# Fitting a minibinder to a DNA repair methyltransferase

Arginine is an awkward thing to cover with another protein. Its charged tip needs water or a polar partner, while its hydrocarbon stem can lie against something greasy. The site considered here, on the methylated-DNA--[protein]-cysteine S-methyltransferase from Micrococcales, mixed several arginines with leucines, small side chains and exposed backbone. A binder had to fit that uneven surface while making up for the water it displaced.

The target sequence: MNREPLSFTVIDVVGHPFHAIWTPEDGVIRAGGFATDADPEAASLMSRLAALNPDLASRGLAASATKTGPIPDALRAYAAGQTDAIDALLVEQPETPFRGEVWRALRRVPAGAPVTYTELAALAGRPSAVRAAASGCANNLIALVVPCHRIVRSDGGLGGYLFGTDIKRALLALEAK

The starting minibinder, 63 residues long: MTPEEKSDAHVAEYIPEAKEEYKGMGPNTQALKYYVEGAAIHSGDFSEEELEIIRELAEERLP

Folding the sequences together gives this model.
């Protein structure tokens, strides 16, 4: 097992610091989340990773952020309006069979074309499983790159977002350009 | 419905769902607590007071 610390970066996205954590040996993103006023260092991100994958989290974070390379560069390009720049980034998080299908379906929802929770369930292969699809959005450890912000209510409402609806609204606005 | 009643209903519904979702994977208790809390946050249906009650109930019921 690799004992090297996990790599991370912090990139401003829509005026909020976005933290991404990845395994340096393969470039696979393992966690992603925004800092907020209540969590200005995004400390909850490592706590959530540790709850889901304690062996991985036990490696700890590198002493300093990685500022360049495929992941930081793609996040900067996304933040600058190249909203498909993060589509090819590699992700992995602990899954159950249906939840994995939900997250893969999320990655197929293009920027600027948000869908409803009902539509997400159909995209994930179980059109009647709307509650389970919504739960997948709620439990997504890799925000932004697995784009749970792109799922909205059928009544036109935004729904919730782990990092607050202001960030969700800003991401959707960036992507609507 | 009171904040306590609404929060209790959420926790009562989502603890069994979390356990079923992680069935066979050996999830730790903290992962179940994050499942229950995250579902409430992402729904957009709960006040900060209700979210705090949800956290307390999940802590109590998921040792």
């Amino acid at each position: 097992m690799n004992r090297e610390p996990l790599s991370f970066t912090v990139i401003d996205v829509v005026g909020h610091p976005f933290h991404a954590i990845w395994t340096p040996e393969d470039g696979v993103i393992r966690a992603g989340g925004f800092a907020t006023d209540a969590d200005p260092e995004a400390a909850s991100l490592m706590s959530r990773l540790a709850a889901l994958n304690p062996d991985l989290a036990s490696r700890g974070l590198a002493a300093s952020a990685t500022k360049t390379g495929p992941i930081p560069d793609a996040l900067r390009a996304y933040a600058a309006g190249q909203t498909d720049a993060i589509d090819a980034l590699l992700v992995e998080q602990p899954e159950t069979p249906f939840r994995g299908e939900v997250w893969r379906a999320l990655r197929r929802v293009p920027a600027g074309a948000p869908v409803t929770y009902t539509e997400l369930a159909a995209l994930a292969g179980r059109p009647s499983a709307v509650r389970a699809a919504a739960s997948g959005c709620a439990n997504n450890l890799i925000a932004l790159v697995v784009p749970c912000h792109r799922i909205v209510r059928s009544d036109g409402g935004l729904g919730g977002y782990l990092f607050g609806t202001d960030i969700k609204r800003a991401l959707l606005a960036l992507e609507a350009k | 419905m009171t904040p306590e009643e609404k929060s209790d209903a959420h926790v009562a519904e989502y603890i069994p769902e979390a356990k079923e979702e992680y069935k066979g994977m050996g999830p730790n208790t903290q992962a179940l607590k994050y499942y229950v809390e995250g579902a409430a946050i992402h729904s957009g249906d709960f006040s900060e007071e209700e979210l705090e009650i949800i956290r307390e109930l999940a802590e109590e019921r998921l040792p």

All structures and binding changes here came from a structure prediction model, not from the lab. Each variant was made from the baseline, meaning the best design so far, and compared with it.

## D45I

Replacing the binder's loop aspartate D45 with isoleucine had an essentially neutral predicted effect. The aspartate had only grazed target R153, and the mutation exchanged its charge for a branched hydrocarbon. The model could not place this variant with confidence, so the isoleucine's contacts were unknown. The starting design remained the baseline.

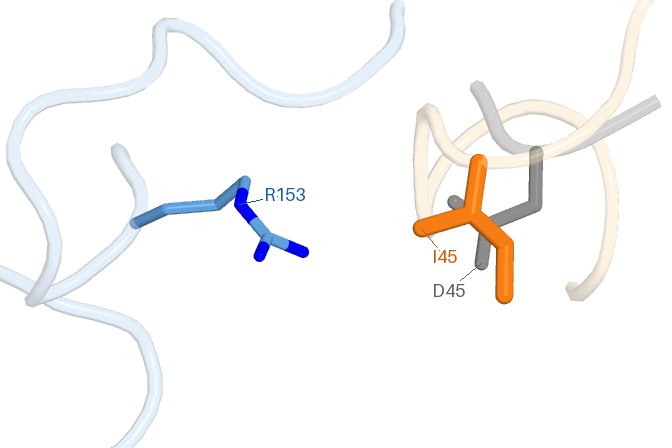
Binder mutation D45I near target R153, with the old side chain in gray, the new one in orange and the target in blue. The close-ups each come from a single predicted structure, whose polar contacts are dashed; the text counts only contacts that most of the models share.

## E21R and D45K

With E21R in helix 1 and D45K in the loop, the binder was less likely to bind, by the model. E21 had rested against target T96 and R99, hydrogen bonding to the threonine and forming a salt bridge with the arginine. No reliable pose emerged for the variant. Positive charges near target R99 and R153 could have been repelled, but neither mutation could be blamed alone, and both were dropped.

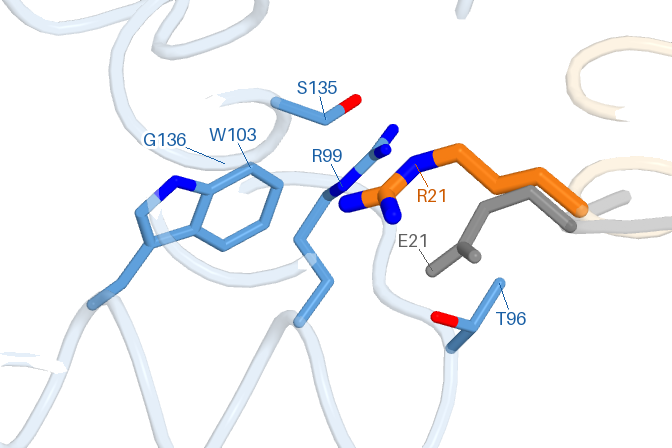
E21R, with the variant laid onto the earlier design's pose, near target T96, R99 and S135.

## Y22L

The predicted effect of Y22L, in helix 1, was negative. The binder's tyrosine had leaned on target L52. Leucine preserved hydrophobic character but gave up reach, an aromatic face and a hydroxyl, any of which might have mattered. With the variant's placement uncertain, the cause stayed open, and Y22 was retained.

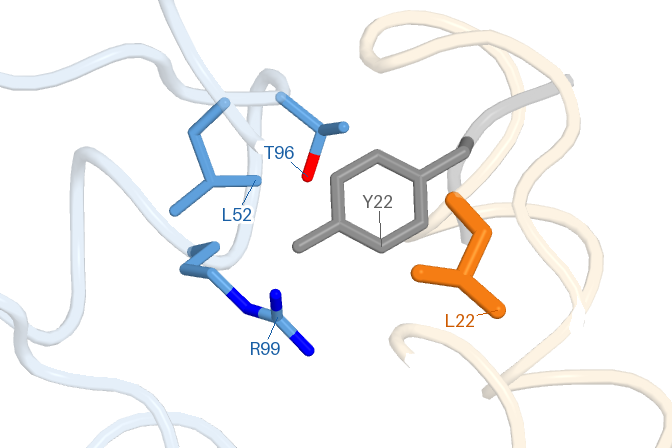
Y22L alongside target L52, T96 and R99.

## E17N

E17N, also in helix 1, left the modelled interface about as good as before. The glutamate had just brushed target R131 and S135, and the shorter, uncharged asparagine found no consistent partner. There seemed to be little to lose by removing this glutamate, and the baseline stood.

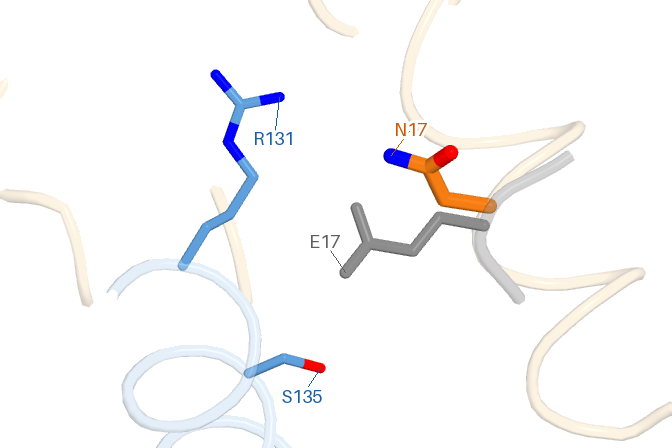
E17N with target R131 and S135.

## E17Q

Glutamine at the same position, E17Q, made the binder neither more nor less likely to bind, by the model. It kept glutamate's length without the charge and made only glancing contact with target R131, while binder Y14 lost its hydrogen bond to that arginine. The mutation was not adopted.

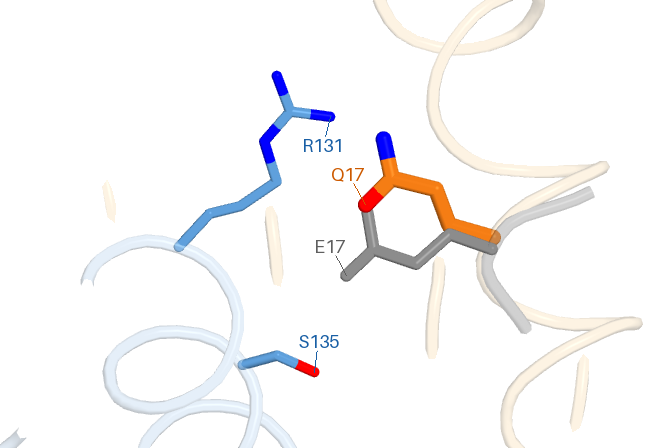
E17Q beside target R131 and S135.

## E17D and H42N

When E17D in helix 1 was combined with H42N in helix 2, the modelled interface improved greatly. Although shorter than glutamate, D17 formed a salt bridge with target R131. Binder H42 had lain against target C137, A138 and G160. N42 kept the A138 contact and the main-chain hydrogen bond with G160, and added a hydrogen bond to the backbone of target A134.

Both shorter side chains may have positioned their polar groups better, though their contributions could not be separated. The pair entered the baseline.

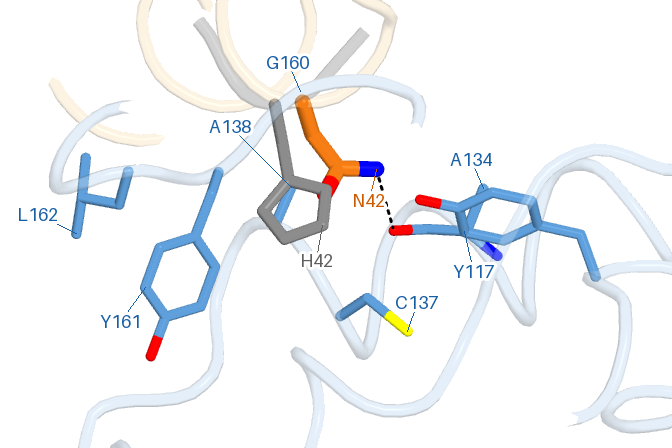
H42N among target residues including A134, C137, A138 and G160.

## I53E

I53E, in helix 3, had a positive predicted effect and was carried forward. Neither side chain made lasting contact with the target. Elsewhere, binder Y22 settled against target T96, and binder N28 lost a hydrogen bond to the backbone of target A51. These changes did not clearly explain the gain.

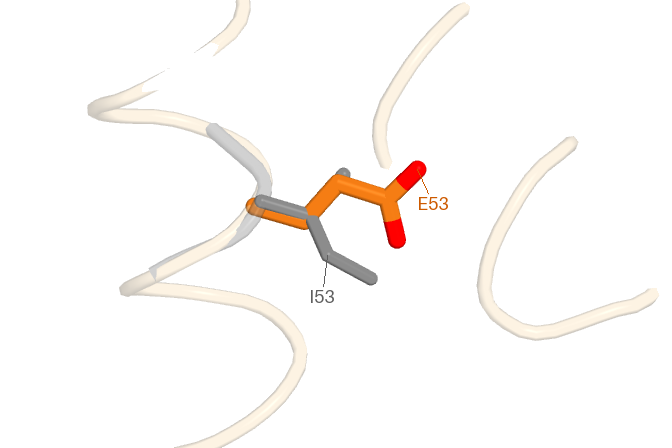
I53E, with no target residue close enough to be drawn.

## N28W

Putting tryptophan in the loop before helix 2, N28W, made the binder much less likely to bind, by the model. The asparagine had sat against target A51, and the variant had no dependable pose. A bulky indole may have been too much for this close approach, so N28 stayed.

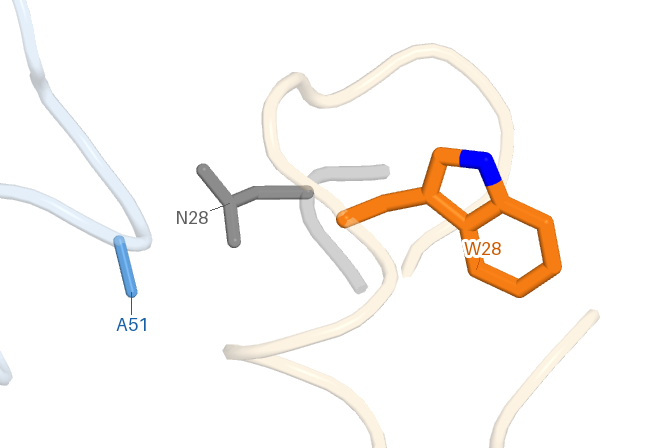
N28W near target A51, with the variant superimposed on the earlier design's pose.

## G38S

The modelled interface improved with G38S, in helix 2. Glycine had scarcely reached target A138. Serine packed against it and hydrogen bonded to both its backbone and target R48, apparently filling a small polar gap.

Binder E37 also gained a salt bridge with target R48, and binder N28 recovered its bond to target A51. In exchange, binder N42 lost its bond to target A134, and a salt bridge that had formed between binder D45 and target R153 disappeared. S38 joined the baseline.

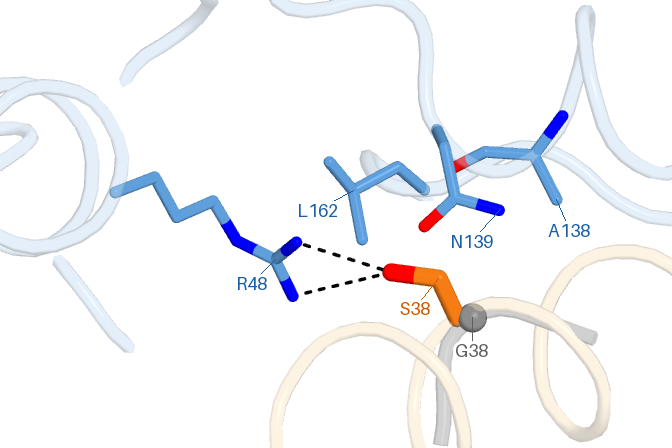
G38S with target R48, A138, N139 and L162.

## I41A

Trimming helix 2 with I41A had a strongly negative predicted effect. The isoleucine had packed against target L162, a pairing of hydrocarbons that shields both from water. Alanine's methyl group was probably too short to do the same, although the model gave no trustworthy pose to confirm it. I41 was kept.

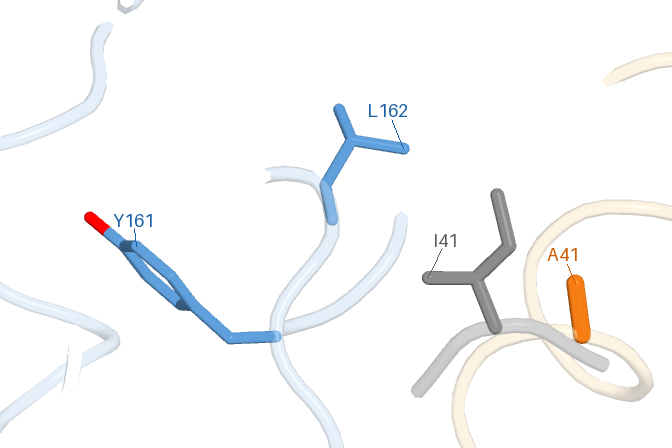
I41A next to target Y161 and L162.

## Y22S

With Y22S in helix 1, the modelled interface deteriorated sharply. By now the binder's tyrosine touched target L52, T96 and R99 and hydrogen bonded to R99. The serine variant could not be placed reliably and was discarded. Since neither leucine's hydrocarbon nor serine's hydroxyl had sufficed, the position seemed to need the reach and breadth of the ring.

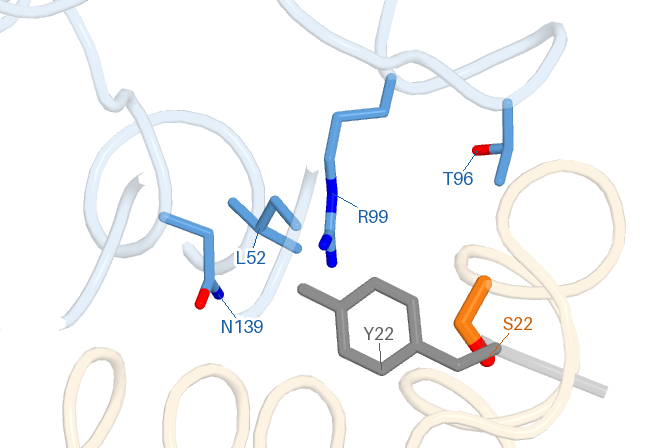
Y22S with target L52, T96, R99 and N139.

## E21D

Shortening the neighboring glutamate, E21D, left the binder far less likely to bind, by the model. Aspartate kept the salt bridge with target R99 and found a hydrogen bond to target S135, but lost glutamate's bond to T96 and its packing against T96 and R99. Binder Y22 also left T96, while binder M25 came to rest on target P94 and T96.

Charge alone was apparently insufficient here, with the extra methylene letting glutamate lie along the target surface. The baseline kept E21.

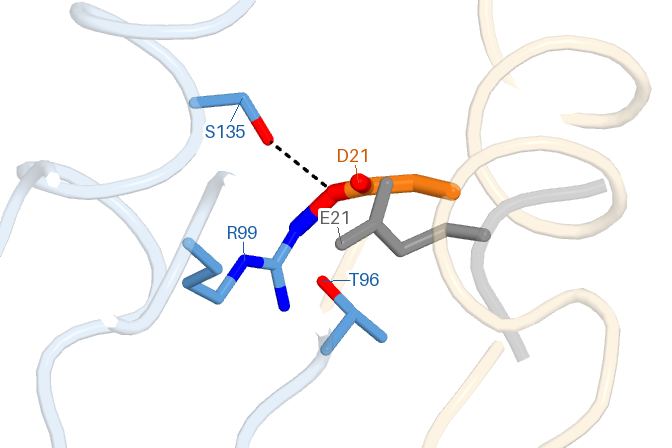
E21D near target T96, R99 and S135.

## A39N

The predicted effect of A39N, in helix 2, was positive. Alanine had only skimmed target A138, whereas asparagine reached target S135, packing against it and forming a hydrogen bond. Some earlier interactions returned too: binder Y14 and N42 hydrogen bonded to target R131 and the A134 backbone, respectively, and binder D45 paired with target R153. The amide may have helped seat the wider interface, and this variant became the baseline.

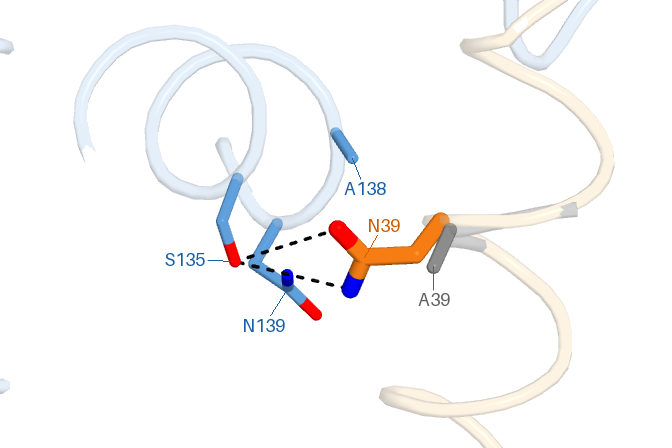
A39N beside target S135, A138 and N139.

## Q30L

Q30L, near the start of helix 2, caused the modelled interface to deteriorate greatly. Leucine touched target A51 just as glutamine had, but the binder's pose shifted. The local contact did not explain the loss, and Q30 remained.

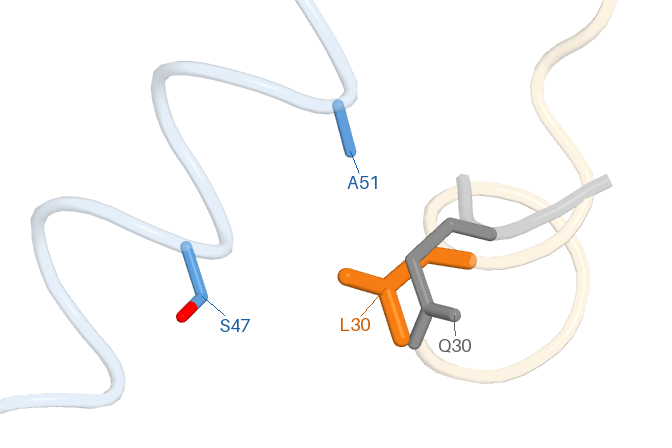
Q30L with target S47 and A51.

## Y22D and Y34K

Together, Y22D in helix 1 and Y34K in helix 2 had a large negative predicted effect. Y22 had covered target L52 and R99, while Y34 had spread across target S47, R48 and A51. The variant had no convincing pose and was set aside. Losing aromatic surface was a plausible cause, but position 22 was already sensitive on its own, so the cost of Y34K was unknown.

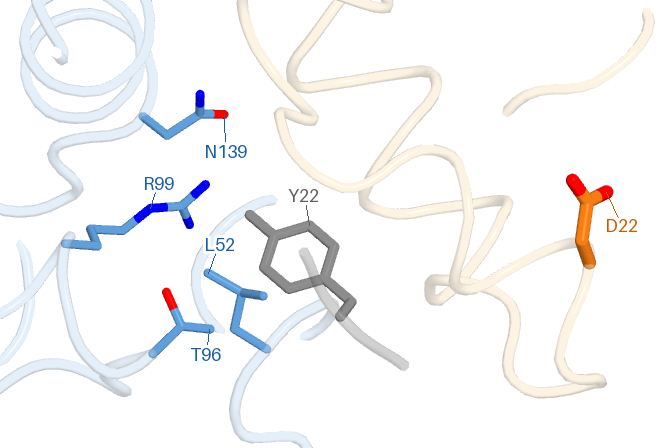
Y22D, with the variant overlaid on the earlier design's pose, near target L52, T96, R99 and N139.

## N28T

The loop mutation N28T was roughly neutral in its predicted effect. In this baseline, asparagine simply rested against target A51. Threonine kept that contact and added hydrogen bonding to the A51 backbone, including through its own main chain. Such bonds replace ones to water, which may be why they brought no clear gain. N28 stayed, though a compact substitute had been tolerated where tryptophan was not.

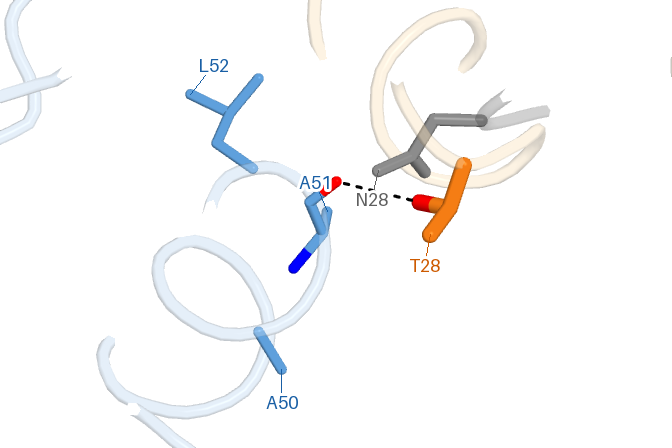
N28T alongside target A50, A51 and L52.

## S43D and G44L

S43D and G44L, where helix 2 gave way to a loop, made the binder much less likely to bind, by the model. Both original residues had lightly touched target G159 and G160, and S43 had also skirted target R153. The variant's pose was unresolved. Larger side chains might have crowded the target loop, or losing glycine might have strained the binder's turn. Neither mutation was tested alone, and neither was kept.

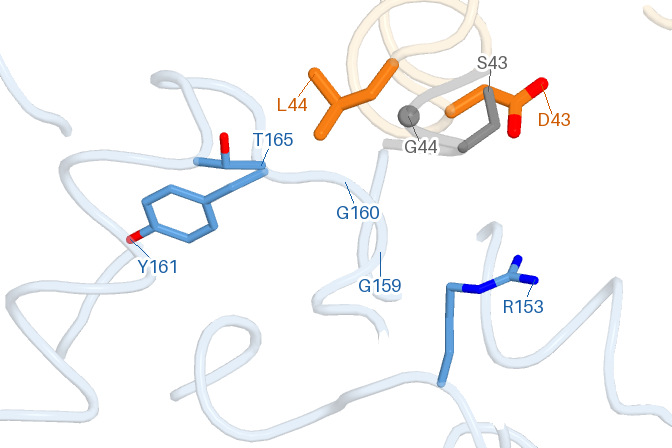
S43D and G44L near target residues including R153, G159 and G160.

## S38N

The modelled interface held about steady with S38N in helix 2. Like serine, asparagine hydrogen bonded to target R48 and packed against A138. It also bonded to target N139, and binder Y22 regained contact with target T96. Either small, neutral polar residue seemed to suit this spot, and the baseline retained serine.

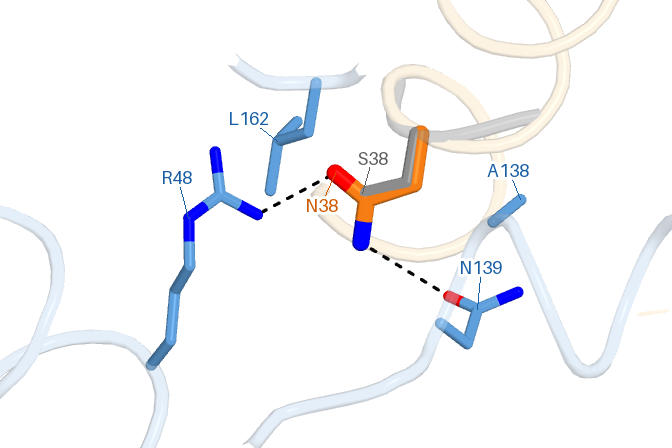
S38N among target R48, A138, N139 and L162.

## S38E and N39D

Introducing adjacent acids into helix 2, S38E and N39D, had a strongly negative predicted effect. S38 and N39 had hydrogen bonded to target R48 and S135, respectively, but the variant could not be positioned with any certainty. Despite the nearby arginine, carboxylates may have been costly to bury here, and they could not donate hydrogen bonds as the original side chains could. Their separate effects were unknown, and both were dropped.

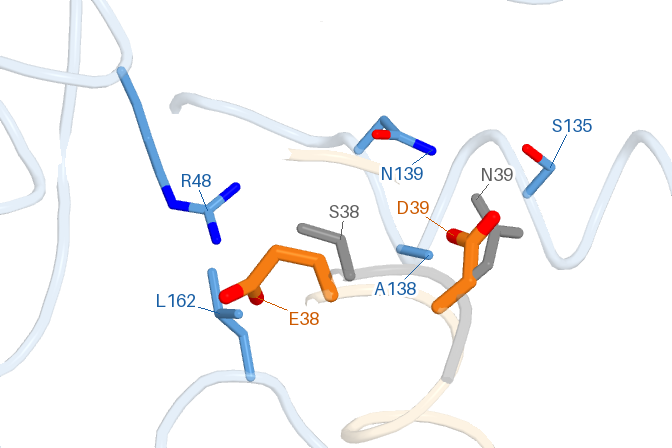
S38E and N39D, with the variant laid onto the earlier design's pose, near target R48, S135, A138 and N139.

## The resulting design

The best design carried E17D, G38S, A39N, H42N and I53E. By the model, it was far more likely to bind than the starting design, and its interface was predicted with confidence.

Its sequence: MTPEEKSDAHVAEYIPDAKEEYKGMGPNTQALKYYVESNAINSGDFSEEELEEIRELAEERLP

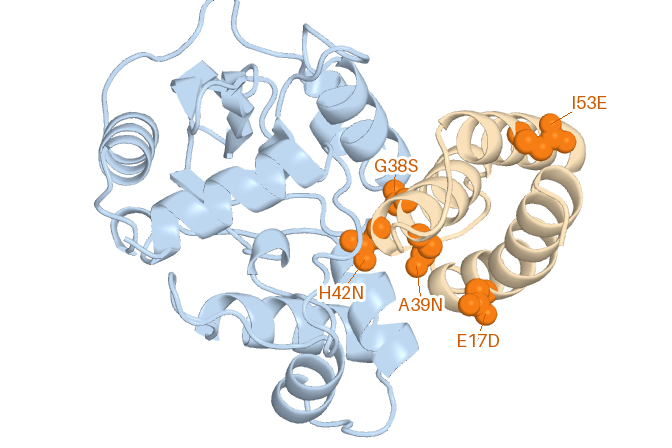
The whole final complex, with the target in pale blue, the binder in pale orange and side chains that differ from the start as orange spheres.

## What this target wants from a binder

Along helix 1, the predictions favored acids of the proper length facing arginines. Binder E13, Y14 and D17 gathered around target R131, although D17 was only tested together with N42. Position 21 called for glutamate, which engaged both target T96 and R99, and position 22 for tyrosine, which spanned target L52 and R99.

Along helix 2, they favored a substantial hydrophobic side chain at position 41 against target L162, with compact, neutral polar residues nearby: serine or asparagine at 38 for target R48 and A138, and asparagine at 39 for target S135. The best model also placed binder N42 against the target backbone at A134 and G160, binder Y34 and Y35 against target A51 and N139 respectively, and binder E37 and D45 in salt bridges with target R48 and R153. The individual worth of those contacts was less clear, and replacing D45 in the starting design had changed little.

The predictions argued against shortening binder residues 21, 22 or 41, and against tryptophan at 28 or leucine at 30. Paired mutations also cautioned against reversing the charges at 21 and 45, enlarging 43 and 44, or making both 38 and 39 acidic. Even on this arginine-rich site, the model favored negative charge only in particular places.